Shaping a nanobody to fit a nuclear transport factor 2 family protein

How does a binder hold on to a surface that is partly oily and partly polar? The target here, a nuclear transport factor 2 family protein from Oscillatoriales, poses that problem. Its site combines hydrophobic helical side chains with a strand and loops that offer charges and exposed backbone. A binder has to cover the oily parts while replacing the hydrogen bonds that polar groups would otherwise make with water.

The target sequence is: MTEEENLKIVQTIVQNYEEGKALTPSEEYLAKDIEWIVSGSIDDPLTGRYVGIEQVEQLFAIFNHIVDGGRHETKEYIVQGDKVVVCGEERIQFKNNGRNVQSSFVYVITLREGKIVQWRVIYGYP

The starting nanobody is: QVQLVESGGGLAQAGGSLRLSCAASGRTSSIKLWAWFRQPPGKEREFVAAGFLSGGDTYYADSVKGRFTISRDNAKNTVYLQMNSLKPEDTAVYYCAAIANKDGGINDAVLYWGQGTQVTVSS

Computed backbone of the complex, before any changes:
Amino acid sequence: MTEEENLKIVQTIVQNYEEGKALTPSEEYLAKDIEWIVSGSIDDPLTGRYVGIEQVEQLFAIFNHIVDGGRHETKEYIVQGDKVVVCGEERIQFKNNGRNVQSSFVYVITLREGKIVQWRVIYGYP
Amino acid sequence: QVQLVESGGGLAQAGGSLRLSCAASGRTSSIKLWAWFRQPPGKEREFVAAGFLSGGDTYYADSVKGRFTISRDNAKNTVYLQMNSLKPEDTAVYYCAAIANKDGGINDAVLYWGQGTQVTVSS
């Protein structure tokens, strides 16, 4: 897969999320052994490394019911080799009480043969 | 590792109530989030409710908000789902789930599942 093809896959997933859809990447883009890594505050109950498409899909179900898809604004994409890096800002609103959290984010996404094998999420919490 | 065992399922009439329990054993101190999911007949598993261990925040699917309550008893390592104003649409196998840190650290997280308990709501 070319860098441009990898970028299009990632852009499709990110743009769908920014258009108000739930964070549920199509299974056609996910490797069966995908690693989804949430790096953030230790107080975030979703922080950790999740392995396998089934685990990751259930993580999405939990996430999508805890937060609104919110104000996710991508600032730039960087593509090199098998990696796509996405940088931006987001405002997460918790569904239970409307509390808002603003955070910078970085995604480091590794693809192999048109499928995501790793998605690392790095939040810039205080 | 964590094991989860649900109980409290059964038959109810529309408008009735049931209380599900989920008892955890094993490395329960590593649990940081509890959840309930359900699988209606012929449908995919869907989210019902979640509760953070820290801070006590709770979250509900729109279809159950106001009718279902997640709660816990920390001394018993047990989470509950109180289901009020039951509807035939609530008929499903209900699964308890937990997110826990593998090996007590923050390196790996694992979503653990119970075996499920059947809830049937007749009209």
């Amino acid at each position: 897969m070319t860098e441009e093809e990898n970028l299009k896959i990632v852009q499709t997933i990110v743009q769908n999320y920014e258009e108000g859809k739930a964070l549920t990447p199509s299974e056609e883009y996910l490797a069966k052994d995908i690693e989804w890594i949430v790096s953030g505050s230790i107080d975030d109950p979703l922080t950790g490394r999740y392995v396998g498409i089934e685990q990751v899909e259930q993580l999405f179900a939990i996430f999508n019911h805890i937060v609104d898809g919110g104000r996710h604004e991508t600032k730039e994409y960087i593509v090199q080799g098998d990696k796509v890096v996405v940088c931006g800002e987001e405002r997460i609103q918790f569904k239970n009480n409307g509390r808002n959290v603003q955070s910078s984010f970085v995604y480091v996404i590794t693809l192999r043969e048109g499928k995501i094998v790793q998605w690392r999420v790095i939040y810039g919490y205080p | 590792q964590v094991q989860l065992v649900e109980s409290g399922g059964g038959l109810a009439q529309a408008g009735g109530s049931l209380r599900l329990s989920c008892a955890a054993s094993g490395r329960t101190s590593s649990i940081k989030l509890w959840a309930w999911f359900r699988q209606p007949p012929g449908k995919e598993r869907e989210f019902v409710a979640a509760g953070f261990l820290s801070g006590g925040d709770t979250y509900y699917a729109d279809s159950v908000k106001g009718r279902f309550t997640i709660s816990r008893d920390n001394a018993k390592n047990t989470v509950y789902l109180q289901m009020n104003s039951l509807k035939p649409e609530d008929t499903a196998v209900y699964y308890c789930a937990a997110i826990a840190n593998k090996d007590g650290g923050i390196n790996d997280a694992v979503l653990y599942w119970g075996q499920g308990t059947q809830v049937t709501v007749s009209s």

Residues are numbered sequentially along each chain, not by an antibody scheme. Every structure and effect described here comes from computer prediction, and none is measured.

At the start, the nanobody's CDR1 meets the target loop around P45, and its CDR2 reaches toward target I66 and N96. CDR3 runs along target R49 and Y50, while framework residues rest against the helical surface around target I62. All edits are to the binder, and each is made on the best design so far.

Rank D108K, in CDR3, against the starting design: which is expected to bind more strongly? Prediction: the starting design. Binder D108 forms a salt bridge with target R49, and with lysine there the complex has no reliable modelled arrangement. Placing a positive charge beside the arginine plausibly turns attraction into repulsion. D108 stays.

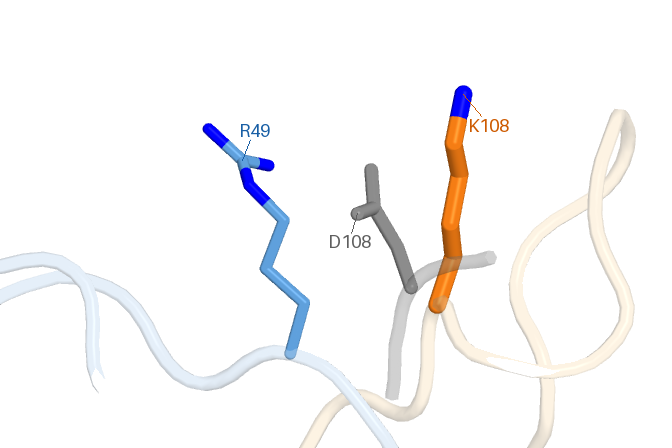
Close-up of D108K near target R49, with the old side chain in gray, the new one in orange and the target in blue. These views use one predicted model apiece and draw its polar contacts as dashes; the text follows the consensus of the predictions, so the two can differ.

Is the interaction likely to be reinforced by L111F, also in CDR3? Prediction: yes, likely reinforced. The leucine touches target Q58 and makes a backbone hydrogen bond to Q55. Phenylalanine packs against target Y50, Q55, Q58 and I62, apparently using its broad ring to span the space between strand and helix. That seems to outweigh losing the backbone bond and a salt bridge from binder D57 to target R99. L111F is carried forward.

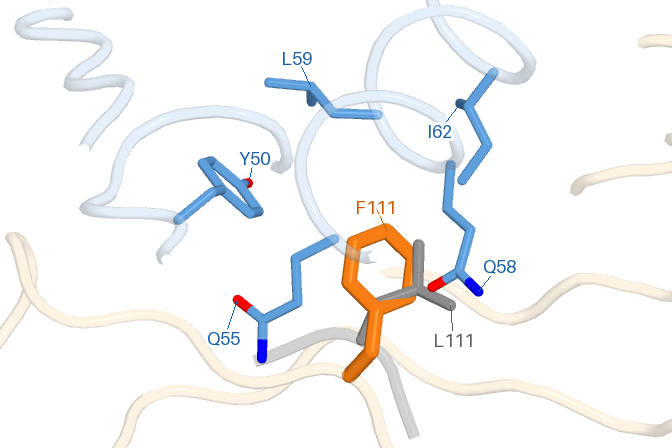
Close-up of L111F with target Y50, Q55, Q58, L59 and I62.

Do the CDR3 edits I99L, N107Y and V110Y together disrupt association with the target? Prediction: no, association is promoted. Binder I99 only grazes target P45, L46, Y50 and I62, whereas leucine settles against Y50. Position 107 keeps its backbone hydrogen bond with target R49, and Y110 reaches target Q55, where valine has no lasting contact. Binder F111 and W113 also gain hydrogen bonds to target Q55 and Q58, respectively, while binder L33 and A109 each give up a packing contact. This comparison cannot divide the credit, and all three edits are kept.

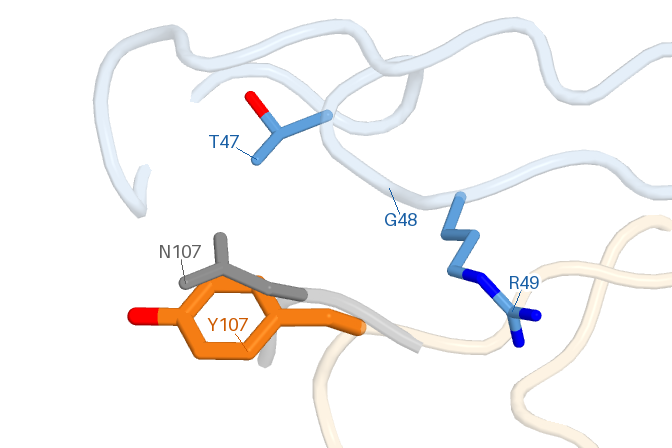
Close-up of N107Y with target T47, G48 and R49.

Which is expected to bind more strongly, a design with F52I in CDR2 or the best design so far? Prediction: the F52I design appears stronger. Phenylalanine touches target P45 and I66, and isoleucine touches only P45, so the contacts do not explain the gain. Perhaps a smaller side chain sits more comfortably here. F52I is carried forward.

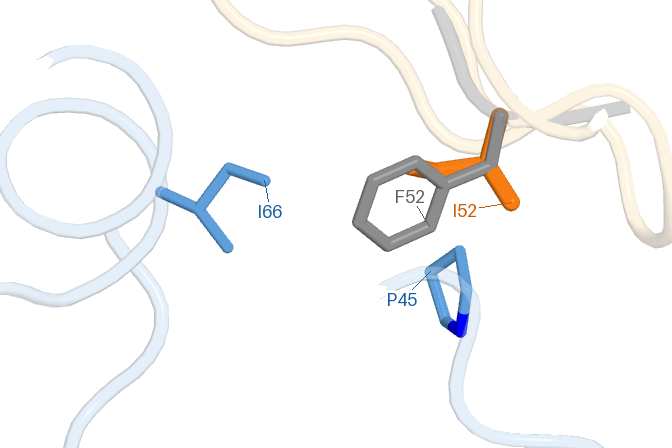
Close-up of F52I with target P45 and I66.

Is the interaction likely to be strengthened by I52T at the same position? Prediction: no, likely left as is. Threonine branches like isoleucine but is smaller and polar, and it merely brushes target P45. Compactness may therefore matter more here than close hydrophobic packing. I52 stays.

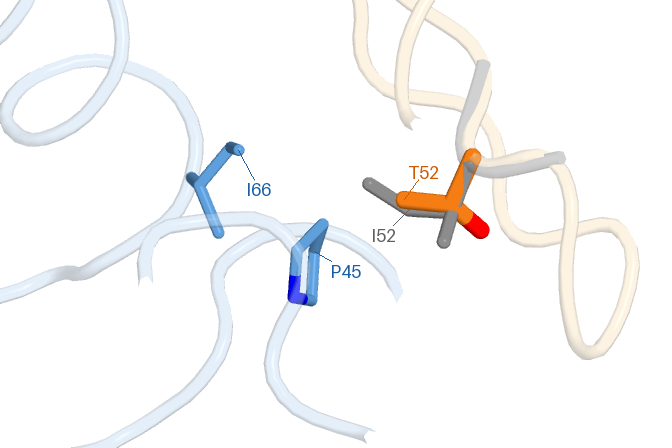
Close-up of I52T with target P45 and I66.

Does I106P, in CDR3, disrupt association? Prediction: no, association is unaffected. Neither residue keeps up a contact with the target in this design, and the loop seems to accept the backbone restriction that proline brings. I106 stays.

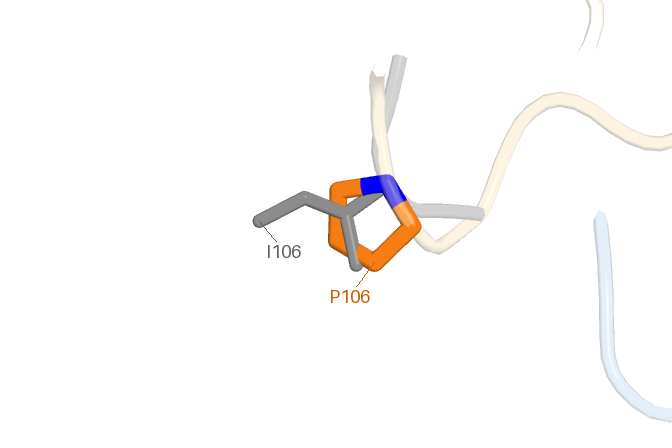
Close-up of I106P, with no target residue near enough to draw.

Rank A109L, in CDR3, against the best design so far: which has the stronger modelled binding? Prediction: the best design so far. Alanine packs against target Y50 while its backbone bonds to that of R49. Leucine keeps both contacts and adds target G48, but binder L99 comes away from Y50, and binder K32 loses its hydrogen bond to the target T47 backbone. The extra bulk probably displaces neighbors where the chains lie close together. A109 stays.

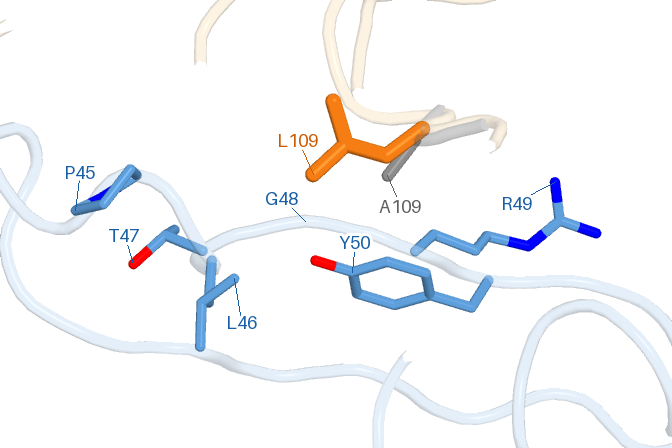
Close-up of A109L with the target stretch from P45 to Y50.

Is the interaction likely to be reinforced by L99I, which restores the original CDR3 residue? Prediction: no, likely undermined, and by a large margin. Leucine's packing against target Y50 gives way to glancing contacts with P45, L46, Y50 and I62. Binder L33 regains target P45, but the backbone hydrogen bonds from binder A109 to target R49 and from binder F111 to target Q55 both disappear.

The two side chains are isomers, so shape is the likely cause: isoleucine branches nearer the backbone and may keep CDR3 from seating properly. This reversal isolates position 99 and suggests that leucine contributes to the earlier three-edit gain. L99 stays.

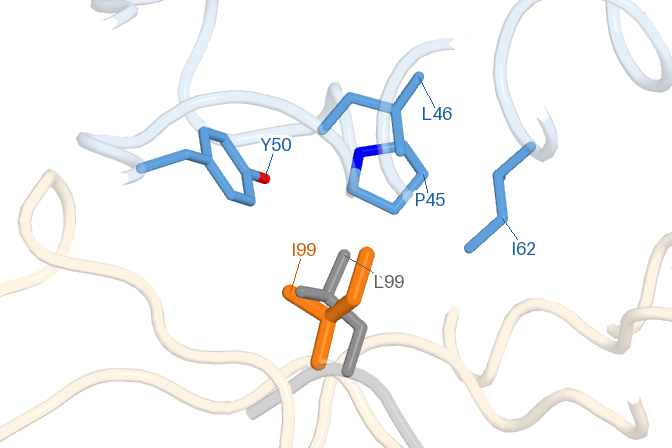
Close-up of L99I with target P45, L46, Y50 and I62.

Do T58I and Y59E in CDR2, combined with Y107N in CDR3, disrupt association? Prediction: yes, association is severely disrupted. Binder position 58 goes from skimming target N96 to making a backbone hydrogen bond with it. Binder Y59 lies against target I66 and N96, while glutamate touches H65, I66 and K95 and bonds to the N96 backbone. Position 107 keeps its backbone bond with target R49, and binder D57 switches its hydrogen bond from target N96 to N97. The added contacts do not account for the drop, and no single edit can be blamed from this design alone. None is kept.

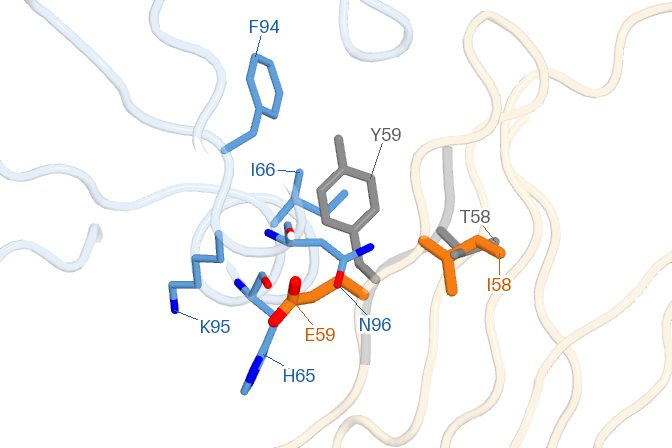
Close-up of Y59E and T58I with target H65, I66, F94, K95 and N96.

Which is expected to bind more strongly, a design with W34V in CDR1 or the best design so far? Prediction: neither; they look equivalent. Neither side chain engages the target steadily, which may explain why so large a change in size has little effect. The result says little about the nanobody's own stability. W34 stays.

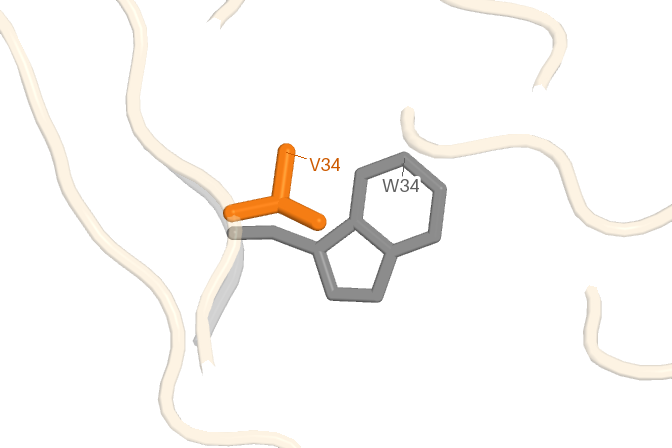
Close-up of W34V, with no target residue near enough to draw.

Is the interaction likely to be reinforced by L53W, in CDR2? Prediction: no, likely much the same. Tryptophan, like leucine, finds no stable partner on the target. Elsewhere, binder L99 picks up target L46 and binder Y107 picks up target I37 and R49, without evident benefit. L53 stays.

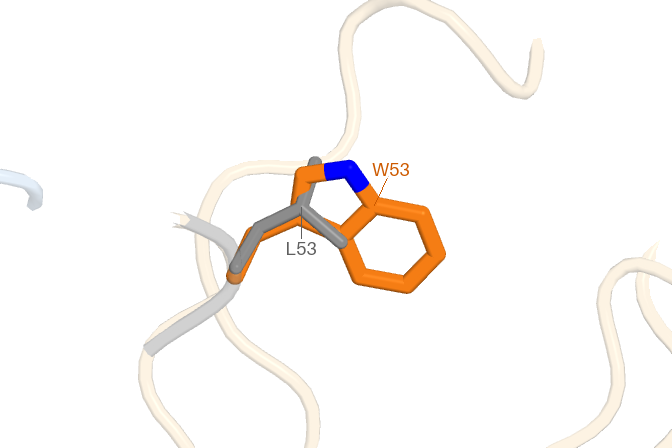
Close-up of L53W, with no target residue near enough to draw.

Does G55S, also in CDR2, disrupt association? Prediction: no, association is unaffected. Serine adds a hydroxyl and limits backbone freedom, but neither it nor glycine has a persistent target contact. G55 stays.

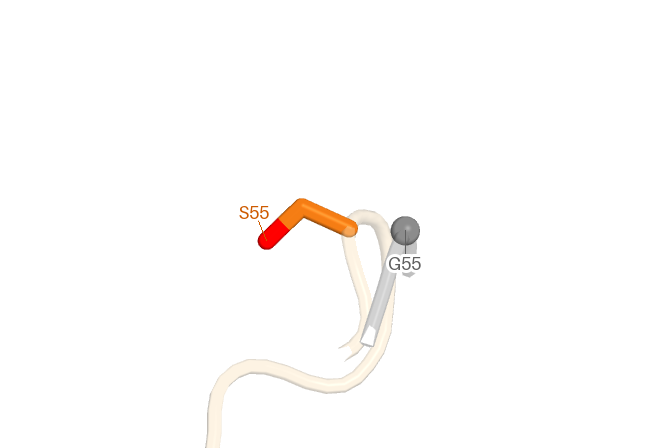
Close-up of G55S, with no target residue near enough to draw.

Rank K32E in CDR1, together with I52V and T58K in CDR2, against the best design so far: which is expected to bind more strongly? Prediction: the best design so far. Binder K32 hydrogen bonds to the backbone of target P45 and T47. Glutamate still touches P45 but loses those bonds, as expected of a side chain that cannot donate to carbonyl oxygens. Binder N101 takes over the bonding, and binder L99 gains target L46. Position 52 still packs against target P45, and position 58 still skims target N96. The charge reversal at 32 is a plausible cause, though it is not tested alone. All three edits are dropped.

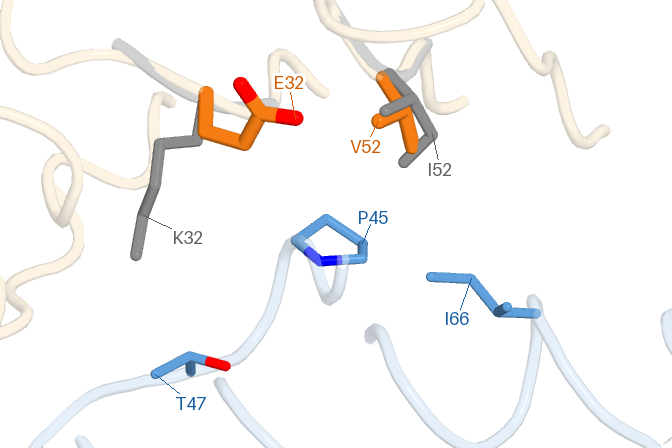
Close-up of K32E and I52V with target P45, T47 and I66.

Is the interaction likely to be reinforced by Y59E on its own? Prediction: no, likely undermined. Glutamate keeps tyrosine's contacts with target I66 and N96, touches K95, and hydrogen bonds to the backbone of K95 and N96. Binder D57 again shifts from target N96 to N97. An aromatic ring probably covers the hydrophobic I66 better than a carboxylate, which is costly to strip of water. The loss is smaller than with T58I and Y107N included, suggesting that one or both add to the damage there. Y59 stays.

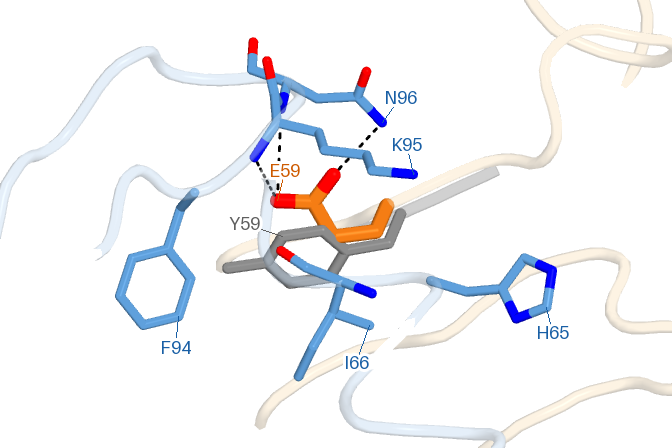
Close-up of Y59E with target H65, I66, F94, K95 and N96.

Does Y110F, in CDR3, disrupt association? Prediction: no, association is unaffected. Both rings rest against target Q55, so the tyrosine hydroxyl appears dispensable. Y110 stays.

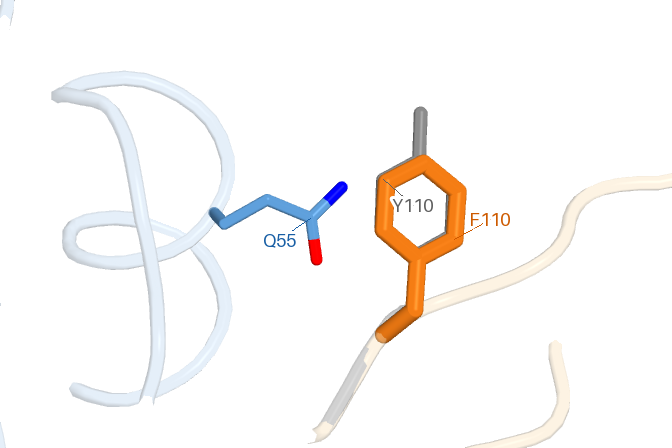
Close-up of Y110F with target Q55.

The best design overall carries F52I, I99L, N107Y, V110Y and L111F. It is predicted to bind far better than the starting nanobody, and its interface is modelled with confidence.

Its sequence is: QVQLVESGGGLAQAGGSLRLSCAASGRTSSIKLWAWFRQPPGKEREFVAAGILSGGDTYYADSVKGRFTISRDNAKNTVYLQMNSLKPEDTAVYYCAALANKDGGIYDAYFYWGQGTQVTVSS

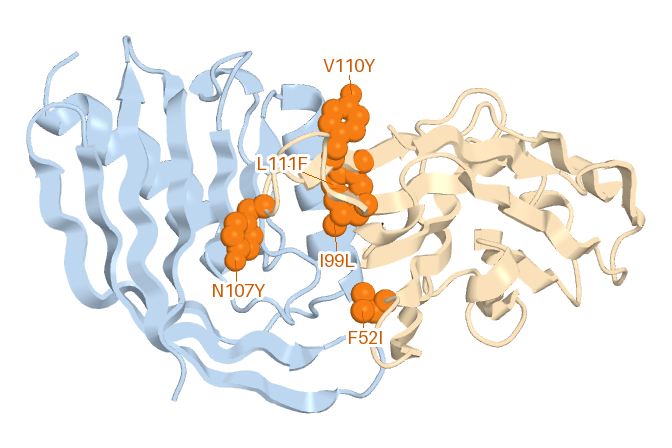
The final complex, with the target in pale blue, the binder in pale orange and side chains that differ from the start as orange spheres.

What does this target want from a binder? The predictions favor a CDR3 fitted closely to target R49 and Y50, with leucine at binder position 99, an acid at 108 and a small residue at 109, and with the backbone at 107 and 109 bonding to R49. They favor phenylalanine at 111 to reach target Y50, Q55, Q58, L59 and I62, and accept either tyrosine or phenylalanine at 110. In CDR2 they prefer a compact side chain at 52 and tyrosine at 59, against target I66. On less direct evidence, they favor keeping binder K32 to bond with the target loop. Binder L33, F37, F47 and W113 complete the modelled contact with the helical surface, though none is varied.

The predictions argue against lysine at binder position 108, isoleucine at 99, added bulk at 109, phenylalanine at 52 and glutamate at 59, even where a substitution brings more contacts. They are indifferent to the edits tried at 34, 53, 55 and 106, where the side chains have no steady hold on the target.